# A helical minibinder against acid phosphatase

The target is an acid phosphatase: MKLLFVCLGNICRSPAAEAVMKKVIQNHHLTEKYICDSAGTCSYHEGQQADSRMRKVGKSRGYQVDSISRPVVSSDFKNFDYIFAMDNDNYYELLDRCPEQYKQKIFKMVDFCTTIKTTEVPDPYYGGEKGFHRVIDILEDACENLIIKLEEGKLIN

The starting minibinder has 78 residues: DRARHRRKRAQLRDIIVVMRRMAADNPGDPDHDAVLRVLERAERAFRRYGDDIPADDLDAFLHQLFKHRASIRYRLHQ

Here is the predicted structure of the unmutated complex.
């Protein structure tokens, strides 16, 4: 099963989501069942590593934020089983570009949160270190519930 | 990396044109004034530095303008 995480630039939030979800999958002993990737709605960072601040904060929390930025491409909607938007703008952009037959694959990442109440995974780009930690806090909550829902076969919204 | 910087300068020039038109077409959008301020700063950076805009400034302008574009497009399709 192939999972795609999407934000604006694919240097902060979606690389972190990919790294967090990979760790959750590993902790549940499901590495042979799930493949994770990340992409951006824009292309201007294509070929670059994740933001150095996100890599540093991720490492301090036990994550390897290793992704290389790439844009979402039209084949992603067919090739991935589920696609997770970090914020409302990402979600709308994906729905606008997605063929009708695949729109049911698109979810908001925060809809899987159970303990943290938030409407988005906030963009940390202009914030201090706390913003990067906040992103990971949200993703840890969301990804733990996400793997449970995936294994139950009950992916709703 | 000089090629990456050149590509990003081209992308910034392109998004400036798009966002100036988008701001003019959407004077009531909540981002309108913020977009005009970013456009002014980006155009000033080109006047000051030409092709030598610091890479961090180039990345910040691109991030800001593409983020505003996404938000305005979202509101237009509500």

Binder helix 3 runs from the target's loop residues C42 and Y44, past D123, Y125 and Y126, to an acidic helix carrying N88, D89, Y92, E93 and D96. Binder helix 1 adds contacts with target Y44 and Q48. All structures and outcomes here are computed predictions, not measurements. Each mutant carries replacements in the template, the best binder so far, and is compared with it.

## Along helix 3

The first mutant combines D59->I and R73->F. D59 grazes target H45 and Y125, while R73 forms salt bridges with target E93 and D96. The pair underperforms badly in silico. No reliable pose emerges, and either lost charge could be responsible.

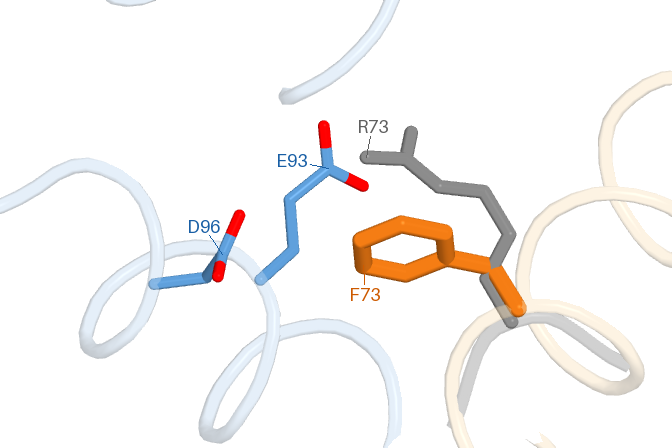
R73->F beside target E93 and D96, with the old side chain gray, the new one orange and target residues blue. Dashes in these pictures mark polar contacts in a single prediction; the text follows the consensus of the predictions, so the two can differ.

F66->I replaces a ring resting on target C42 and Y44. The predicted loss is large. The binder cannot be placed with confidence; since isoleucine is still hydrophobic, its branching near the backbone may be the difficulty.

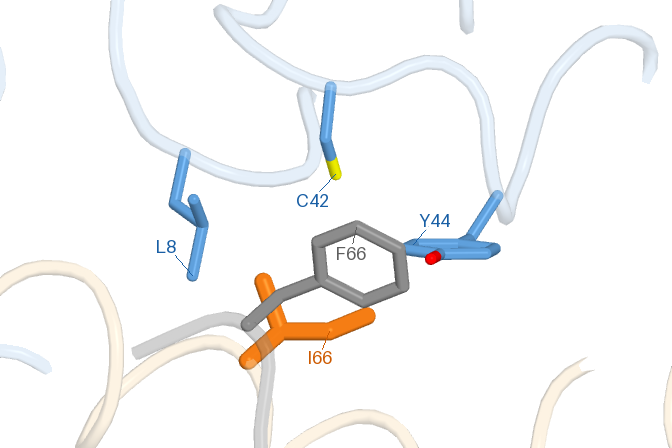
F66->I with target L8, C42 and Y44.

F66->Y adds a hydroxyl to that same ring, while R73->Y replaces the partner of target E93 and D96. This mutant is far inferior by the score. It has no dependable pose, and the cost of burying a hydroxyl cannot be separated from that of losing the salt bridges.

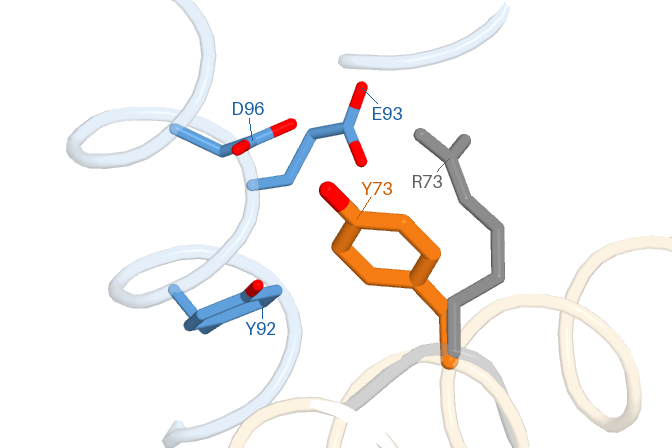
R73->Y laid onto the earlier design's pose, near target Y92, E93 and D96.

D59->I now comes alone, at the fringe of target H45 and Y125. Predicted binding is greatly reduced. Again the placement is uncertain, which suggests that the aspartate matters more than its light contacts imply. This replacement could by itself account for the first mutant's result.

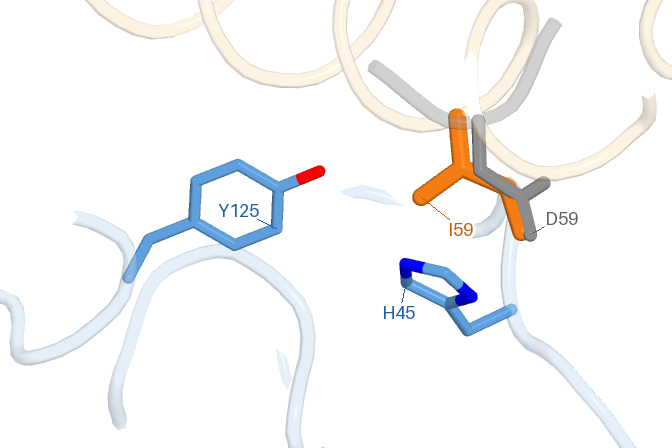
D59->I next to target H45 and Y125.

## Around target Y44

L62->A trims a side chain lying against target Y44. The mutant outperforms the template in silico and takes its place. A62 still touches Y44, which gives up its hydrogen bond to binder H63 but gains bonds to binder D59 and the L58 backbone, plus packing from binder K8. The smaller residue probably lets the tyrosine settle differently between the helices.

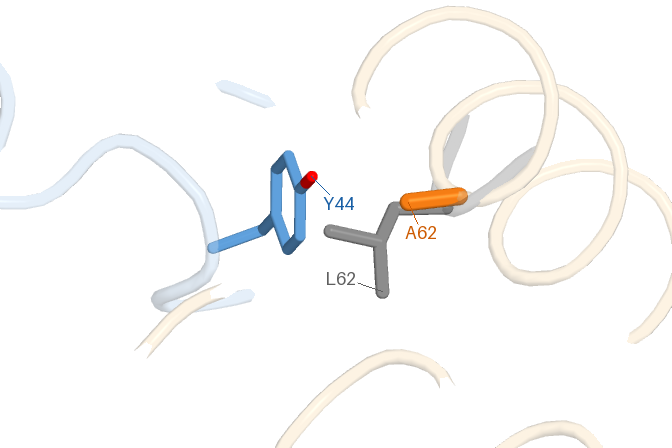
L62->A against target Y44.

F66->H puts a polar ring where phenylalanine now contacts target L8, C42 and Y44. It is predicted to be harmful. Histidine keeps L8 and C42 but loses Y44, and new contacts between binder H77 and target Y92 apparently do not compensate. The patch seems to prefer a nonpolar partner.

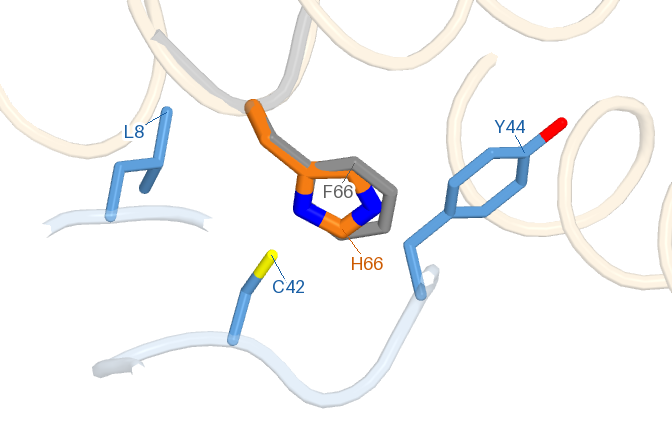
F66->H among target L8, C42 and Y44.

## The target's acidic helix

Y74->T removes a ring that leans on target N88 and Y92. The result is a predicted gain, and T74 joins A62 in the template. Threonine retains the Y92 contact and hydrogen-bonds to target D89, so engaging that carboxylate may be worth more than aromatic bulk.

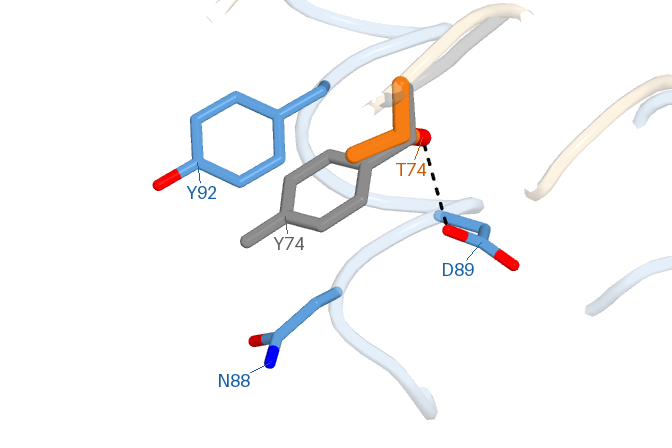
Y74->T facing target N88, D89 and Y92.

## The target's tyrosine-bearing loops

On binder helix 1, K8->L replaces a lysine that lies along target Y44 and hydrogen-bonds to target Q48. This mutant is much inferior by the score. Leucine keeps the packing without the bond. The missing bond need not be the cause, since a hydrophobic group may simply sit poorly at this polar edge.

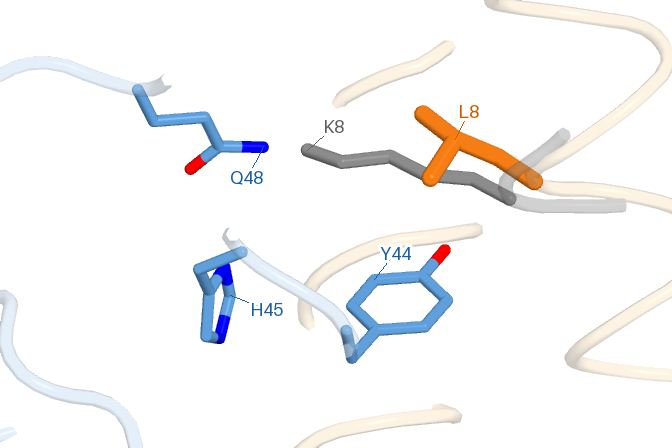
Binder K8->L near target Y44, H45 and Q48.

A60->H comes with the reversion A62->L. The A60 backbone bonds to target Y126, and A62 touches target Y44. Predicted binding is essentially unchanged, so the template stays. H60 adds packing on Y126, while Y44 returns to binder H63 and loses the contacts it had gained. Either the effects offset each other, or alanine's advantage is smaller in this background.

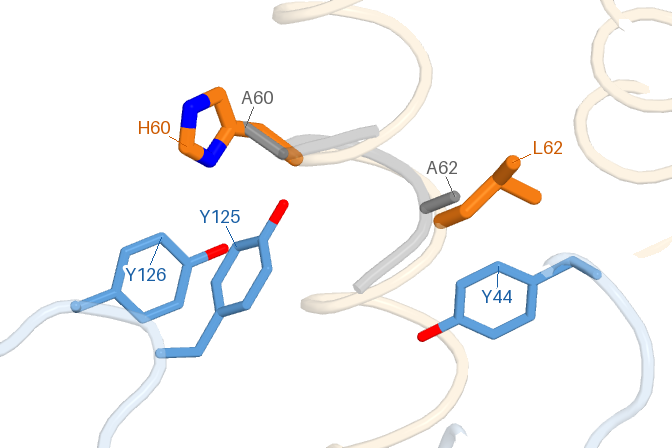
A60->H and A62->L with target Y44, Y125 and Y126.

D59->Y enlarges a residue that now hydrogen-bonds to target Y44 and nestles against both Y44 and H45. A large predicted loss follows. The new tyrosine keeps only the Y44 packing. Binder K8 and H63 find new hydrogen bonds, but the binder-to-target contacts from K8 to Q48, L58 to Y44 and F66 to L8 disappear. The bulky ring probably disturbs a network that suits a short, polar aspartate.

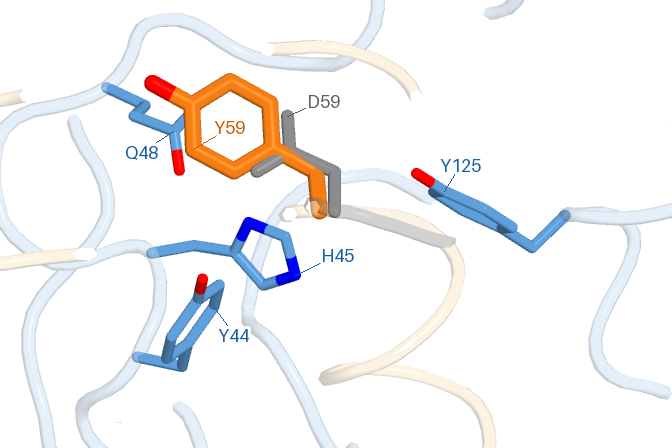
D59->Y amid target Y44, H45, Q48 and Y125.

The next mutant pairs V18->E, at a position with no lasting target contact, with A60->H, where the backbone bonds to target Y126. Together they are predicted to be harmless, and neither is carried forward. E18 stays out of the interface, H60 again rests on Y126, and the binder's D59 backbone gains a bond to target Y44. Extra contacts need not make a better design.

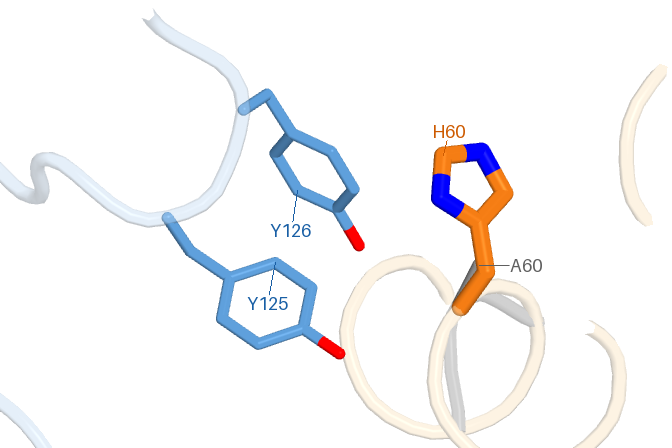
A60->H beside target Y125 and Y126.

F66->L puts an aliphatic side chain in place of the ring on target L8, C42 and Y44. It performs about as well in silico, and the template keeps F66. Leucine reaches the same partners, suggesting that nonpolar shape counts for more than aromaticity. Unlike isoleucine, it branches farther from the backbone, although isoleucine was tried in an earlier template.

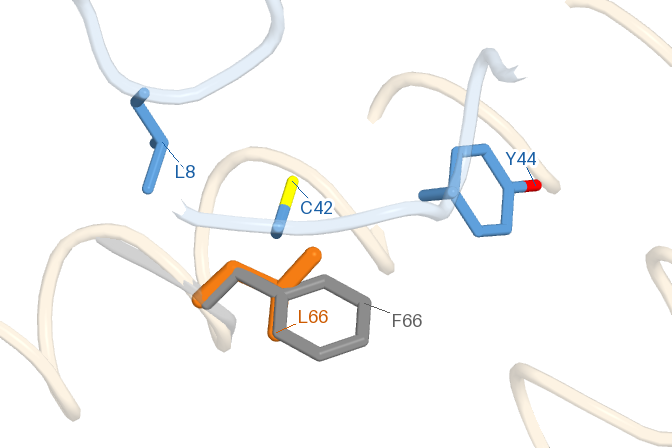
F66->L against target L8, C42 and Y44.

K8->N shortens the binder residue spanning target Y44 and Q48. The score is about level, and lysine stays. Asparagine, like leucine, keeps Y44 and loses the Q48 bond, so the contacts do not explain their different outcomes. Polarity is a plausible distinction.

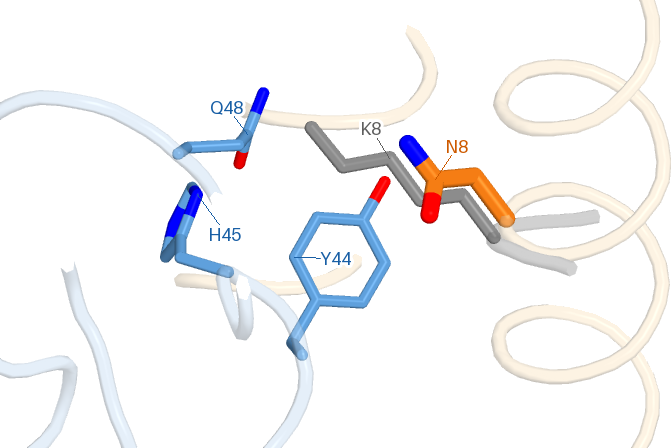
Binder K8->N near target Y44, H45 and Q48.

A62->N and F66->H alter neighbours on target Y44, the latter also touching target L8 and C42. The combination is predicted to be very harmful. The binder adopts a different pose, with N62 just brushing target Y92 and H66 lying on target N88 and Y92 while bonding to D89. Making both positions polar probably undoes the seat for Y44.

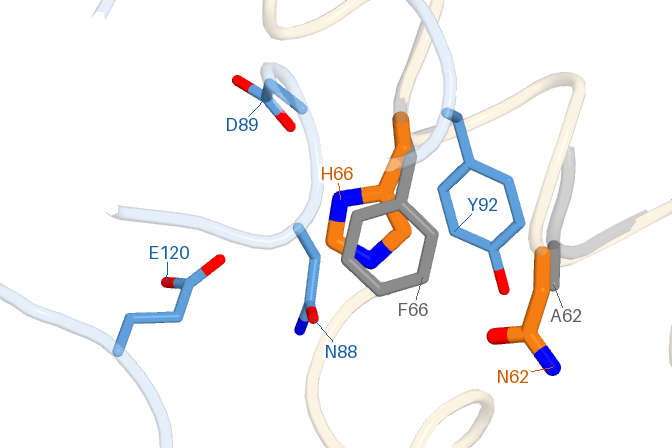
F66->H and A62->N, with the old binder laid onto the new pose, near target N88, D89, Y92 and E120.

F66->Q offers a flexible amide to the ring's target partners, L8, C42 and Y44. Predicted binding is reduced. Like histidine on its own, glutamine holds L8 and C42 but lets go of Y44, reinforcing the case for a nonpolar bridge across this patch.

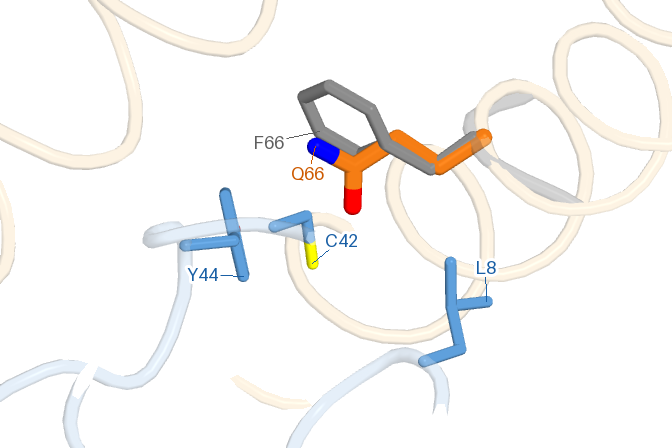
F66->Q with target L8, C42 and Y44.

H63->S cuts back a residue that hydrogen-bonds to target D123 and sits against target Y125 and Y126. The mutant underperforms severely in silico. No trustworthy pose remains, presumably because serine is too short to supply either the bond or the ring packing.

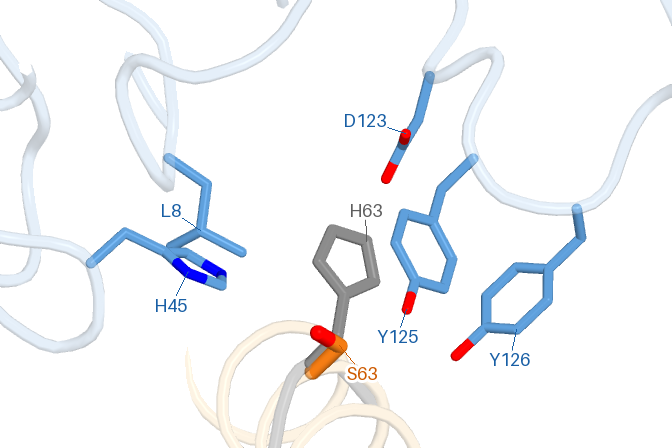
H63->S among target L8, H45, D123, Y125 and Y126.

## The two flanks of the site

Q11->S shortens a helix 1 residue that bonds to target S43 and touches target Y44. It is predicted to be neutral and is not kept. Serine preserves only the Y44 contact, so the S43 bond looks dispensable.

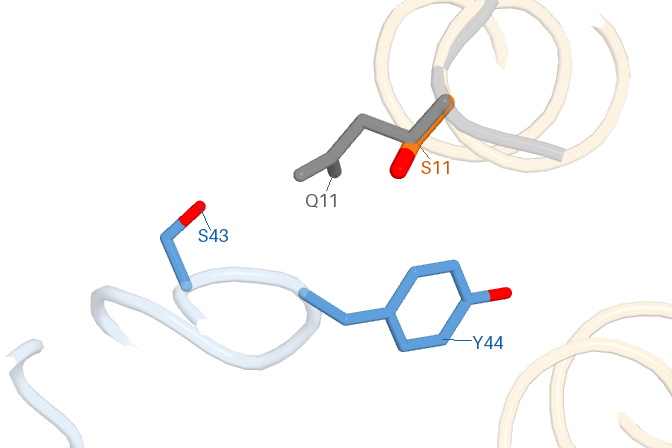
Q11->S beside target S43 and Y44.

Q11->M replaces that same glutamine, while T74->R replaces the threonine bonded to target D89 and resting on Y92. The mutant is superior by the score and becomes the template. M11 lies on target Y44 without the S43 bond. R74 forms a salt bridge with target D89 and stretches across N88, D89 and Y92, while binder H77 gains packing and a hydrogen bond with Y92. A long cation plausibly suits the acidic helix, and methionine the aromatic ring, but neither replacement is tested alone.

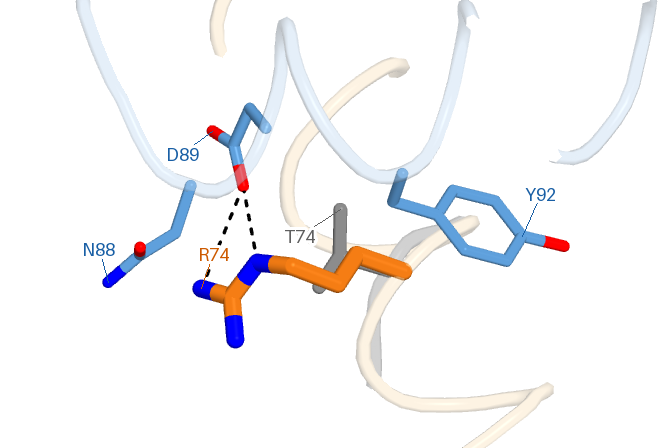
T74->R facing target N88, D89 and Y92.

## The whole interface

The best design carries Q11->M, L62->A and Y74->R, and far outperforms the start in silico, with a confidently predicted interface: DRARHRRKRAMLRDIIVVMRRMAADNPGDPDHDAVLRVLERAERAFRRYGDDIPADDLDAFAHQLFKHRASIRRRLHQ

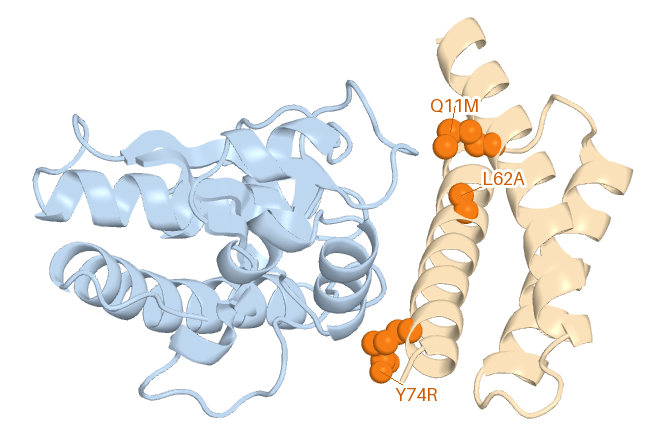
The final complex, with the target pale blue, the binder pale orange and side chains that differ from the start as orange spheres.

The predictions favor a binder that cradles target Y44 while reaching the acidic helix. Around Y44, they favor aspartate at binder position 59, a small alanine at 62 (at least in the starting background), and phenylalanine or leucine at 66 to span target L8, C42 and Y44. Binder position 8 accepts polar lysine or asparagine, while 11 is more permissive. Histidine at 63 ties the binder to target D123, Y125 and Y126.

Against the acidic helix, the predictions favor a residue at binder position 74 that can bond to target D89, such as threonine or arginine. Arginine at 73 complements target E93 and D96, though its contribution is never isolated. The choices to avoid are isoleucine or tyrosine at 59, leucine at 8, serine at 63, and isoleucine or polar side chains at 66.